# Side-chain replacements in a minibinder against a ChrR-like cupin

The target is a bacterial ChrR-like cupin domain-containing protein: MLDEAVNCNSMEWQEAGEPYYRGTQIKILREDKDGRSVILKLPKGFRMEGHTHIHNEQHFILKGQYEMNGQVFSQGTYQLIHTDMTHGPFTSETGAEVLIIWQKS

The starting binder has 72 residues: MIFRSRREKRRAIRRVIRLLNRVLGTDYTEDDVQVIIQPVYDPDPDKIRYEYKNGLLIVIVGGRKFIVTPFY

Folding the sequences together gives this model.
């Protein structure tokens, strides 16, 4: 099995779809039975209601910022998002690009 | 809080994965899917409503919306 590499700058953005706010775009870096790694591009004015999910996620903000619970998270921020918590609502007036990683533990 | 307990959440997740497997004829487990869960207005929470479209199973039951995406 070979190591895998992809340069996200050579990929095209695609519409993210449900459950994301209209105009949210995605680049899927990896998606298989062992996990999922994506970049979300949040449009200006992005909103997402509070939600939970079944896998821990790692977030890293590549560009811009978003707000959650009155706190601003900007470029360079790492978050470990736990399945035991409800996350959001999220907003981003300026937009953002966020690396999101889920991996089977 | 969308769920009152971790036990309630796990039960709900198993229920929607069983539905996915019944709809598709598959044997997916939690490790094979992502599930995103949001509260939703649900006038008949005892009924399951679902739609499978564009590779997504969307389920509404118990006042919650589940977006279920198989990884493969």
């Amino acid at each position: 099995m070979l190591d895998e590499a992809v340069n996200c700058n050579s990929m095209e953005w695609q519409e993210a779809g449900e459950p994301y706010y209209r105009g949210t775009q995605i680049k899927i870096l990896r998606e298989d039975k062992d996990g999922r790694s994506v970049i979300l591009k949040l449009p200006k004015g992005f909103r997402m209601e509070g939600h939970t999910h079944i896998h821990n996620e790692q977030h890293f903000i590549l560009k811009g910022q978003y707000e959650m619970n009155g706190q601003v998270f900007s470029q360079g921020t790492y978050q470990l998002i736990h399945t035991d918590m409800t996350h959001g609502p999220f907003t981003s007036e300026t937009g953002a690009e966020v690396l999101i990683i889920w991996q089977k533990s | 809080m969308i769920f009152r307990s971790r036990r309630e959440k796990r039960r709900a997740i198993r229920r929607v994965i069983r539905l996915l497997n019944r709809v598709l004829g598959t044997d997916y487990t939690e490790d094979d899917v992502q599930v995103i869960i949001q509260p939703v207005y649900d006038p008949d929470p005892d009924k399951i409503r679902y739609e499978y479209k564009n590779g997504l199973l969307i389920v509404i039951v118990g006042g919650r919306k589940f977006i279920v995406t198989p990884f493969y």

The site centres on a target loop running from E49 to H55, which meets the binder's first strand and first helix. Around it lie target E18, P19 and Y20, a loop bearing T83 and D84, and a patch that includes E31, R36, W102 and K104.

All structures and binding effects here are computed predictions, not measurements. Each trial is compared with the parent sequence, meaning the best design at that point.

## The first strand and helix

Trial 1 combines V35S and Q38Y, and the predicted outcome is a loss. In the parent sequence, binder V35 lies against target I54 and shares a backbone hydrogen bond with it, while binder Q38 rests on target H51. The variant has no reliable pose. Serine may weaken both the nonpolar contact and the strand, but the two replacements cannot be judged separately.

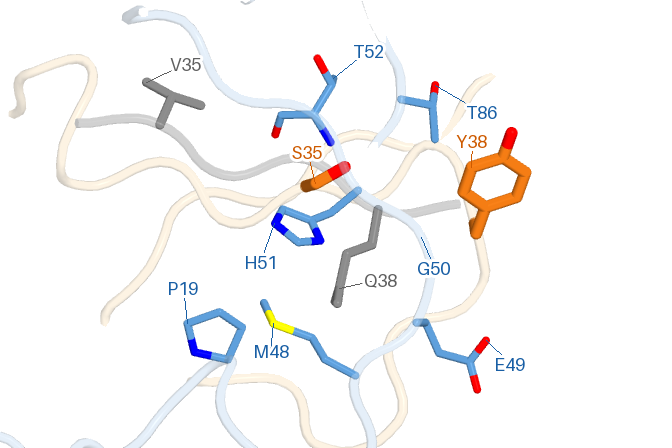
V35S and Q38Y are overlaid on the earlier pose near target P19, M48, H51 and T52, with old side chains gray, new ones orange and target residues blue. Throughout, dashed lines are the polar contacts of just the one model drawn; the text counts only contacts that most of the models share.

Trial 2, V35W with Q38R, probably makes a worse binder. The same contacts with target I54 and H51 are at stake, and again no trustworthy complex emerges. Both pairs remove the binder's valine, so position 35 may need a compact, β-branched side chain, although position 38 could contribute.

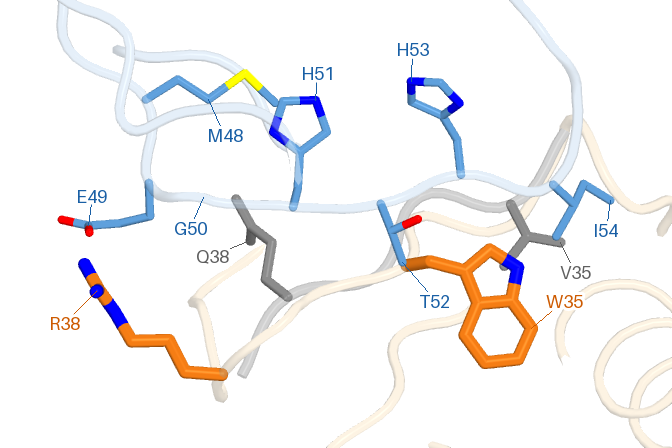
V35W and Q38R are overlaid on the earlier pose beside target M48 through I54.

In trial 3, I37N is likely detrimental to binding. Binder I37 pairs its backbone with target T52 and lays its side chain against that residue. With asparagine, the binder cannot be placed confidently. Asparagine has the same backbone groups, so the probable problem is its polar side chain or weaker preference for strands.

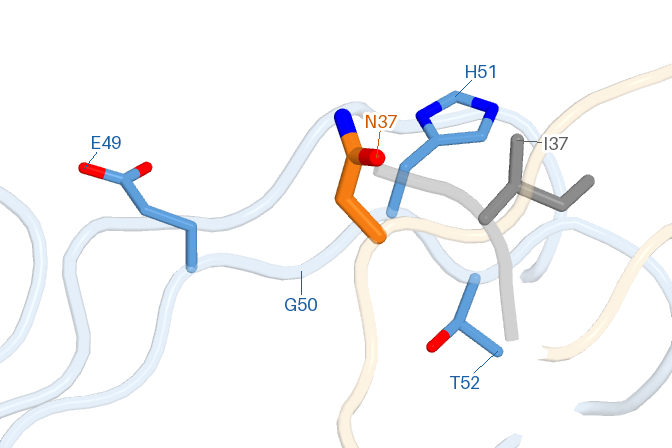
I37N is shown with target E49, G50, H51 and T52.

For trial 4, K9N with F71E, the prediction is a loss. Binder K9 reaches from the helix to hydrogen-bond with target T52 and the backbone of H53 and T83. Binder F71, in the terminal loop, lies against target R36 and W102. The variant's pose is uncertain, but asparagine plausibly lacks lysine's reach, and glutamate gives up the aromatic surface.

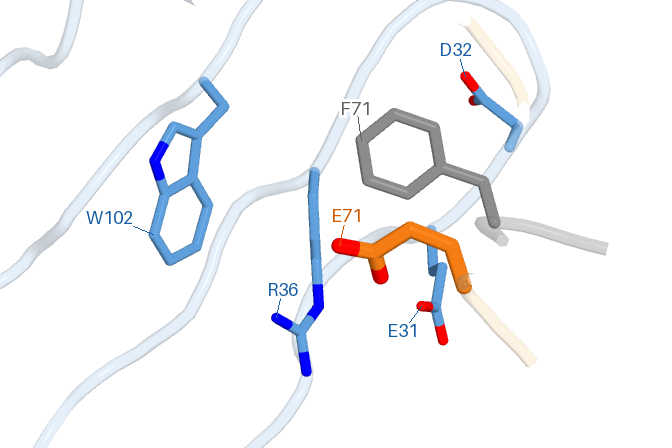
F71E is shown with target E31, D32, R36 and W102.

Trial 5, I13V, probably gives a better binder. This helix position touches target I54 both before and after, so the contacts do not explain the gain. Valine is one methylene smaller and may simply fit more comfortably. I13V is carried forward.

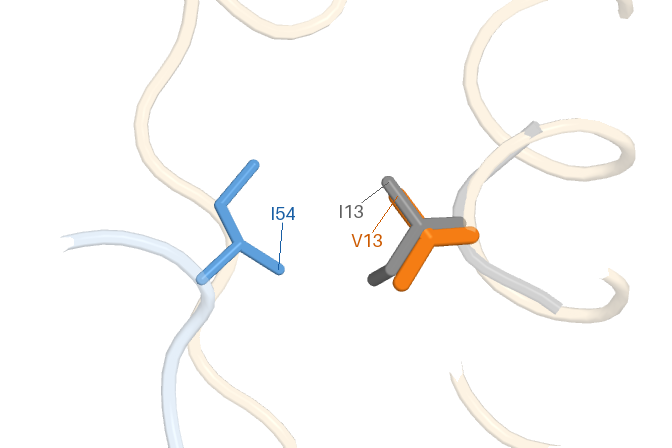
I13V is shown beside target I54.

## Along the central target loop

In trial 6, K9T with D31S is likely to be very detrimental to binding. The pair removes the lysine that bonds to target T52, H53 and T83, along with a binder loop aspartate that touches target K104. No dependable pose results. Threonine is short and uncharged, so lost hydrogen bonds are a reasonable suspect, though D31S may share the blame.

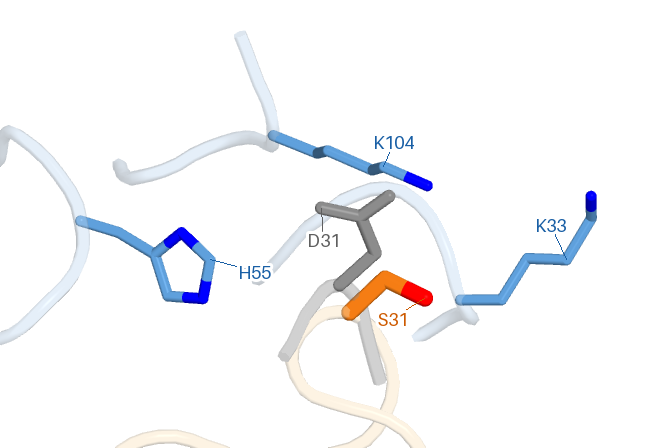
D31S is shown with target K33, H55 and K104.

Trial 7 pairs M1Q with Q38M, and the computed outcome is a gain. Binder residue 1 makes no lasting target contact in either form. M38 keeps the contact with target H51 and adds P19, as suits a flexible, nonpolar side chain. Elsewhere, binder I58 gains contact with target E18, and binder K65 forms a salt bridge to it. Position 38 is the likelier cause, though it is not isolated. Both replacements are kept.

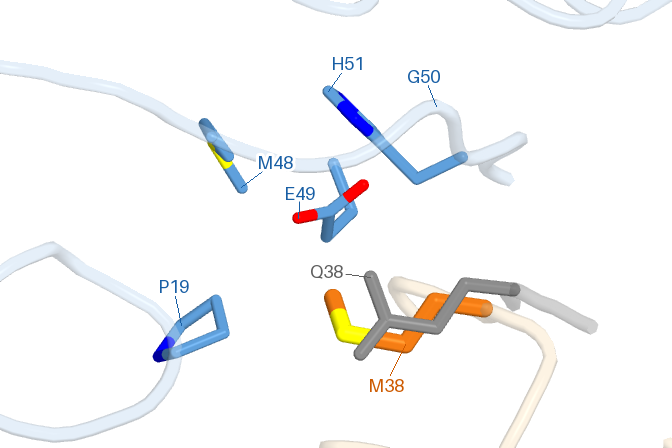
Q38M is shown with target P19 and M48 through H51.

Trial 8, E30Q, is probably a neutral change. This binder loop residue hydrogen-bonds to target H55 through its backbone, which may be why its charge matters little. Q30 adds contact with target I54, and binder I2 with target T86, without evident benefit. The parent sequence keeps E30.

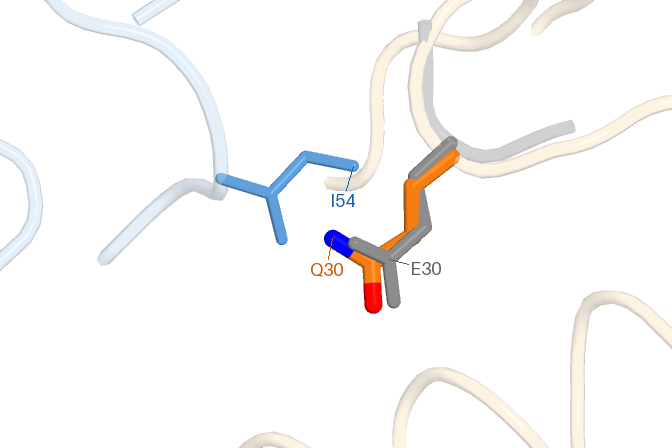
E30Q is shown next to target I54.

In trial 9, K9T with Q34V is expected to harm binding severely. In the parent sequence, binder Q34 hydrogen-bonds to the backbone of target I54 and H55 and rests against H55 and W102. Valine's side chain cannot make such bonds, and threonine again removes the lysine's reach. The variant has no convincing pose, and K9T is the common factor with the large loss in trial 6.

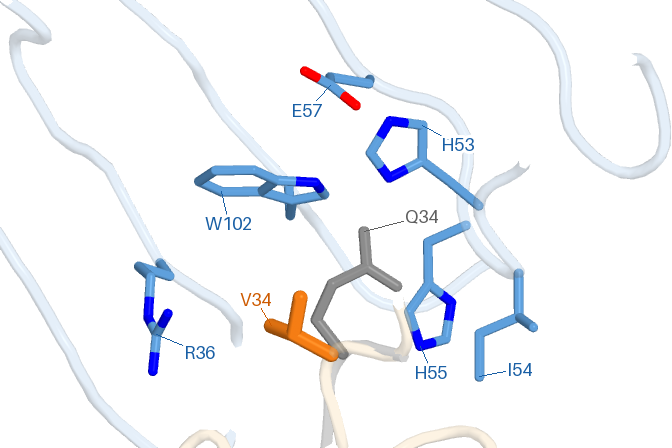
Q34V is shown among target R36, I54, H55, E57 and W102.

The predicted result of trial 10, I37V with K65T, is a loss. Binder V37 retains the backbone bond and side-chain contact with target T52. On the binder's fourth strand, T65 gives up the salt bridge to target E18. Binder I58 also shifts from target E18 to P19, while binder I36 loses P19. The missing charge pair is the more visible explanation, but the smaller valine could matter too.

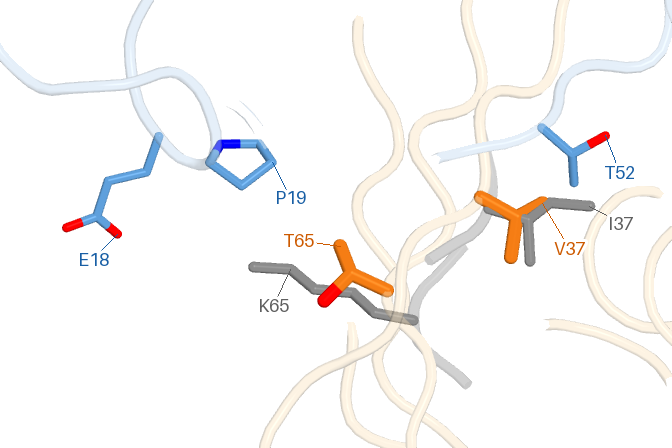
I37V and K65T are shown with target E18, P19 and T52.

Trial 11, Q34E with M38F, probably improves the binder. F38 keeps target P19 and H51 and extends to M48 and E49, suggesting that a flat ring covers this surface well. E34 loses the glutamine's hydrogen bonds and sits near the like-charged target E57, so it may be a passenger, although the pair is not separated. Binder D31 gains a salt bridge to target K104, and binder R6 and F71 gain packing against target D84 and E31, respectively. Binder I58 loses target E18. Both replacements enter the parent sequence.

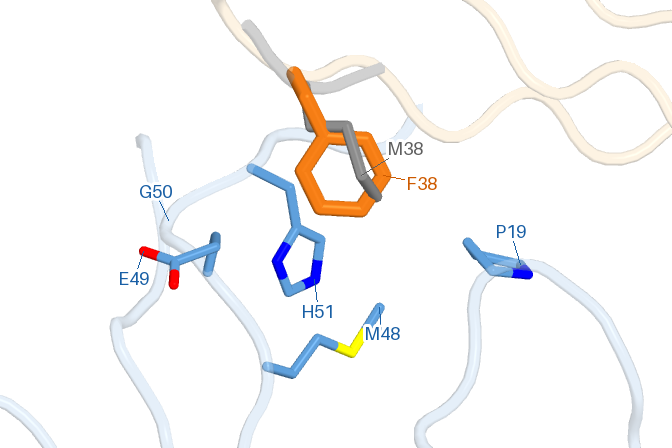
M38F is shown against target P19, M48, E49, G50 and H51.

## The binder's termini and their neighbours

In trial 12, I2L with K9M is likely to be strongly detrimental. Binder I2 sits against target H51 and T52, whereas L2 only grazes T52 and T86. M9 touches target D84 but makes none of the lysine's hydrogen bonds, and binder I37 loses its packing against target T52. New bonds from binder R10 to target T83 and the I54 backbone do not compensate. Methionine is nearly as long as lysine, which suggests that position 9 needs the charged amine as well as reach.

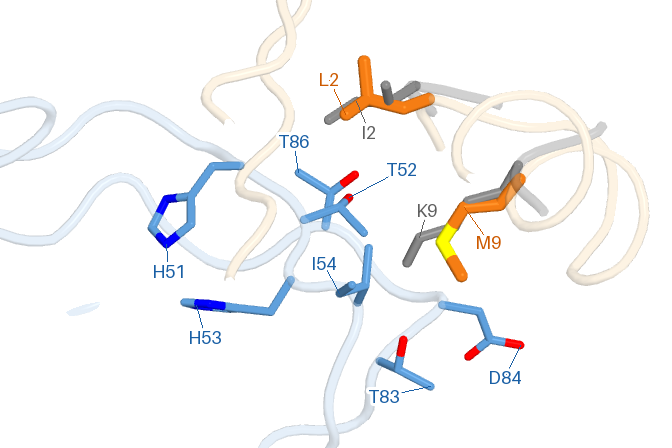
I2L and K9M are shown with target H51 through I54, T83, D84 and T86.

Trial 13 tests I2H alone, and the modelled outcome is a loss. Histidine gives up the contacts with target H51 and T52 and merely brushes T86. Although it belongs to a loop near the binder's terminus, isoleucine seems to supply a useful nonpolar shape, and neither histidine nor leucine reproduces its contacts.

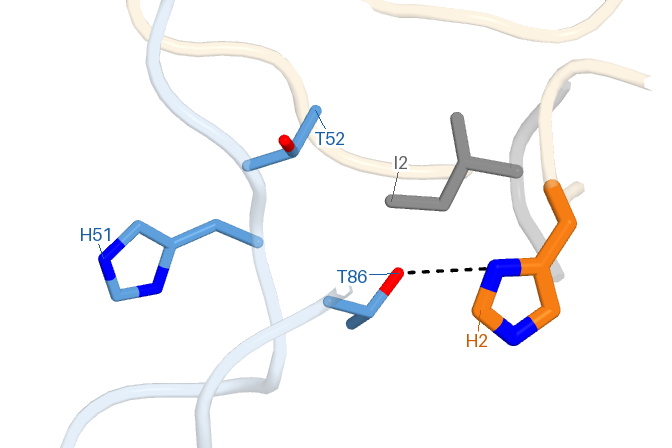
I2H is shown near target H51, T52 and T86.

Trial 14, F71R with Y72I, probably yields a worse binder. R71 forms a salt bridge with target E31, but it loses the ring's contact with target W102 and puts positive charge beside target R36. Binder residue 72 moves from target D32 and K33 to G35, H55, W102 and K104, and the bridge from binder D31 to target K104 disappears. The new charge pair apparently does not repay this rearrangement.

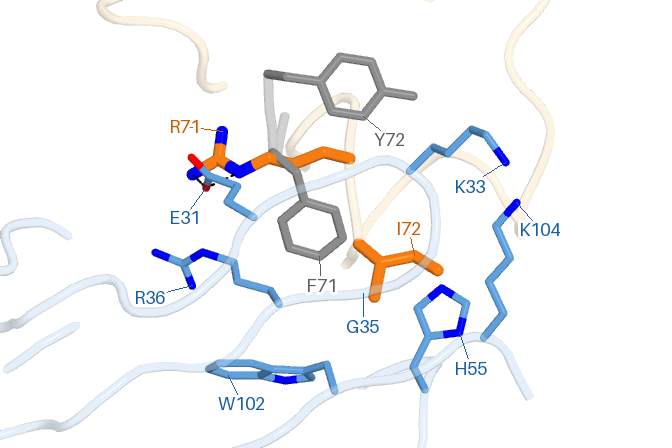
F71R and Y72I are shown with target E31, K33, G35, R36, H55, W102 and K104.

In trial 15, F71Q is likely detrimental relative to the parent sequence. Glutamine only skims target E31, R36 and K104, where phenylalanine lies against E31, R36 and W102. Binder D31 trades its salt bridge and packing with target K104 for a backbone hydrogen bond. Binder E34 no longer sits close to target E57, but any relief is insufficient. With the glutamate and arginine variants, this single replacement suggests that the patch prefers a ring to a polar side chain.

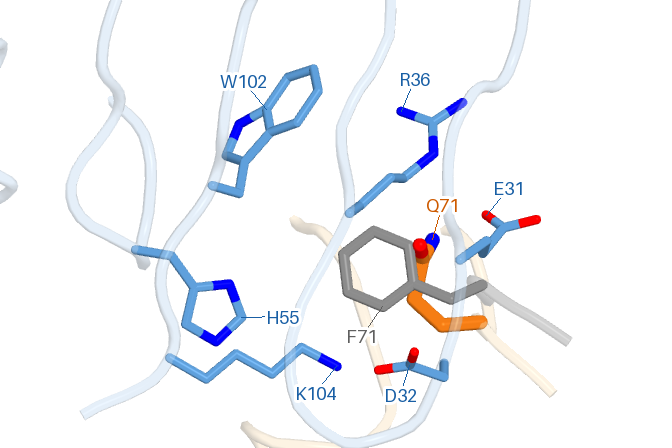
F71Q is shown with target E31, R36, W102 and K104.

## The binder's strands at target P19 and T52

For trial 16, L56Q with I67H, the predicted outcome is a gain. On the binder's third strand, L56 hardly reaches target E18, while Q56 hydrogen-bonds to its backbone. On the fourth, H67 rests on target P19 as isoleucine does. Binder I36 gains target Y20, although binder V35 loses its backbone bond to target I54. Exchanging a little-used leucine for a hydrogen-bonding amide is a plausible benefit, but the credit belongs to the pair, and both are kept.

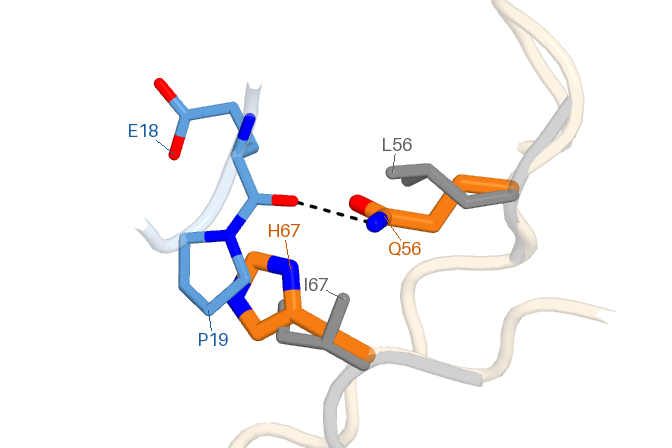
L56Q and I67H are shown beside target E18 and P19.

Trial 17, I37Q, probably makes a far worse binder. The parent sequence has binder I37 paired with and resting on target T52, while the variant has no credible pose. As with asparagine, a polar side chain without β-branching appears unable to support this stretch of strand, whereas valine at least preserves the contacts.

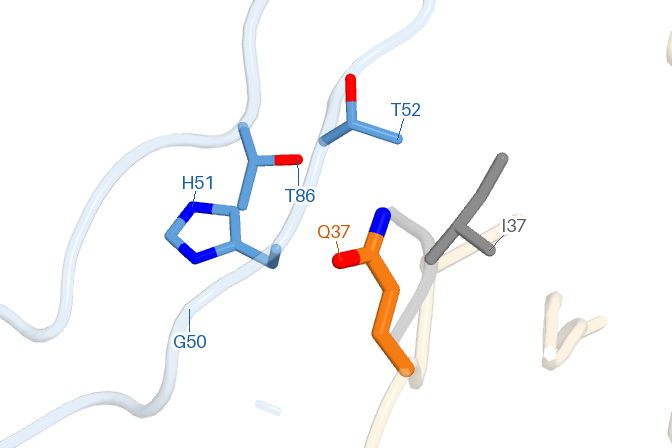
I37Q is overlaid on the earlier pose near target G50, H51, T52 and T86.

## The whole interface

The best design comes from trial 16 and is predicted to bind far better than the start. It carries M1Q, I13V, Q34E, Q38F, L56Q and I67H.

Its sequence is: QIFRSRREKRRAVRRVIRLLNRVLGTDYTEDDVEVIIFPVYDPDPDKIRYEYKNGQLIVIVGGRKFHVTPFY

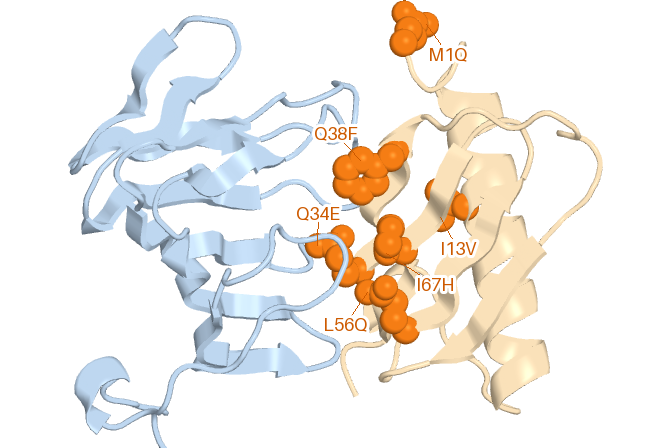
The final complex is shown with the target pale blue, the binder pale orange and side chains that differ from the start as orange spheres.

The predictions favor a binder that lays a nonpolar strand along the target's central loop, with I37 on target T52, V35 on I54, and a broad hydrophobic residue such as F38 across P19, M48 and H51. Around that strand, they favor binder K9 for its hydrogen bonds, a compact V13 against target I54, I2 against target H51 and T52, and an aromatic F71 on target R36 and W102. Near target E18 and P19, the preferred binder combination is Q56, K65 and H67.

The evidence is most direct for binder positions 2, 13, 37 and 71, where single replacements isolate the effect. The predictions argue against polar residues at 2, 37 and 71 and, less directly, against replacing V35 or K65. They also argue for leaving K9 alone, since every variant lacking it is predicted to bind worse, usually by a large margin.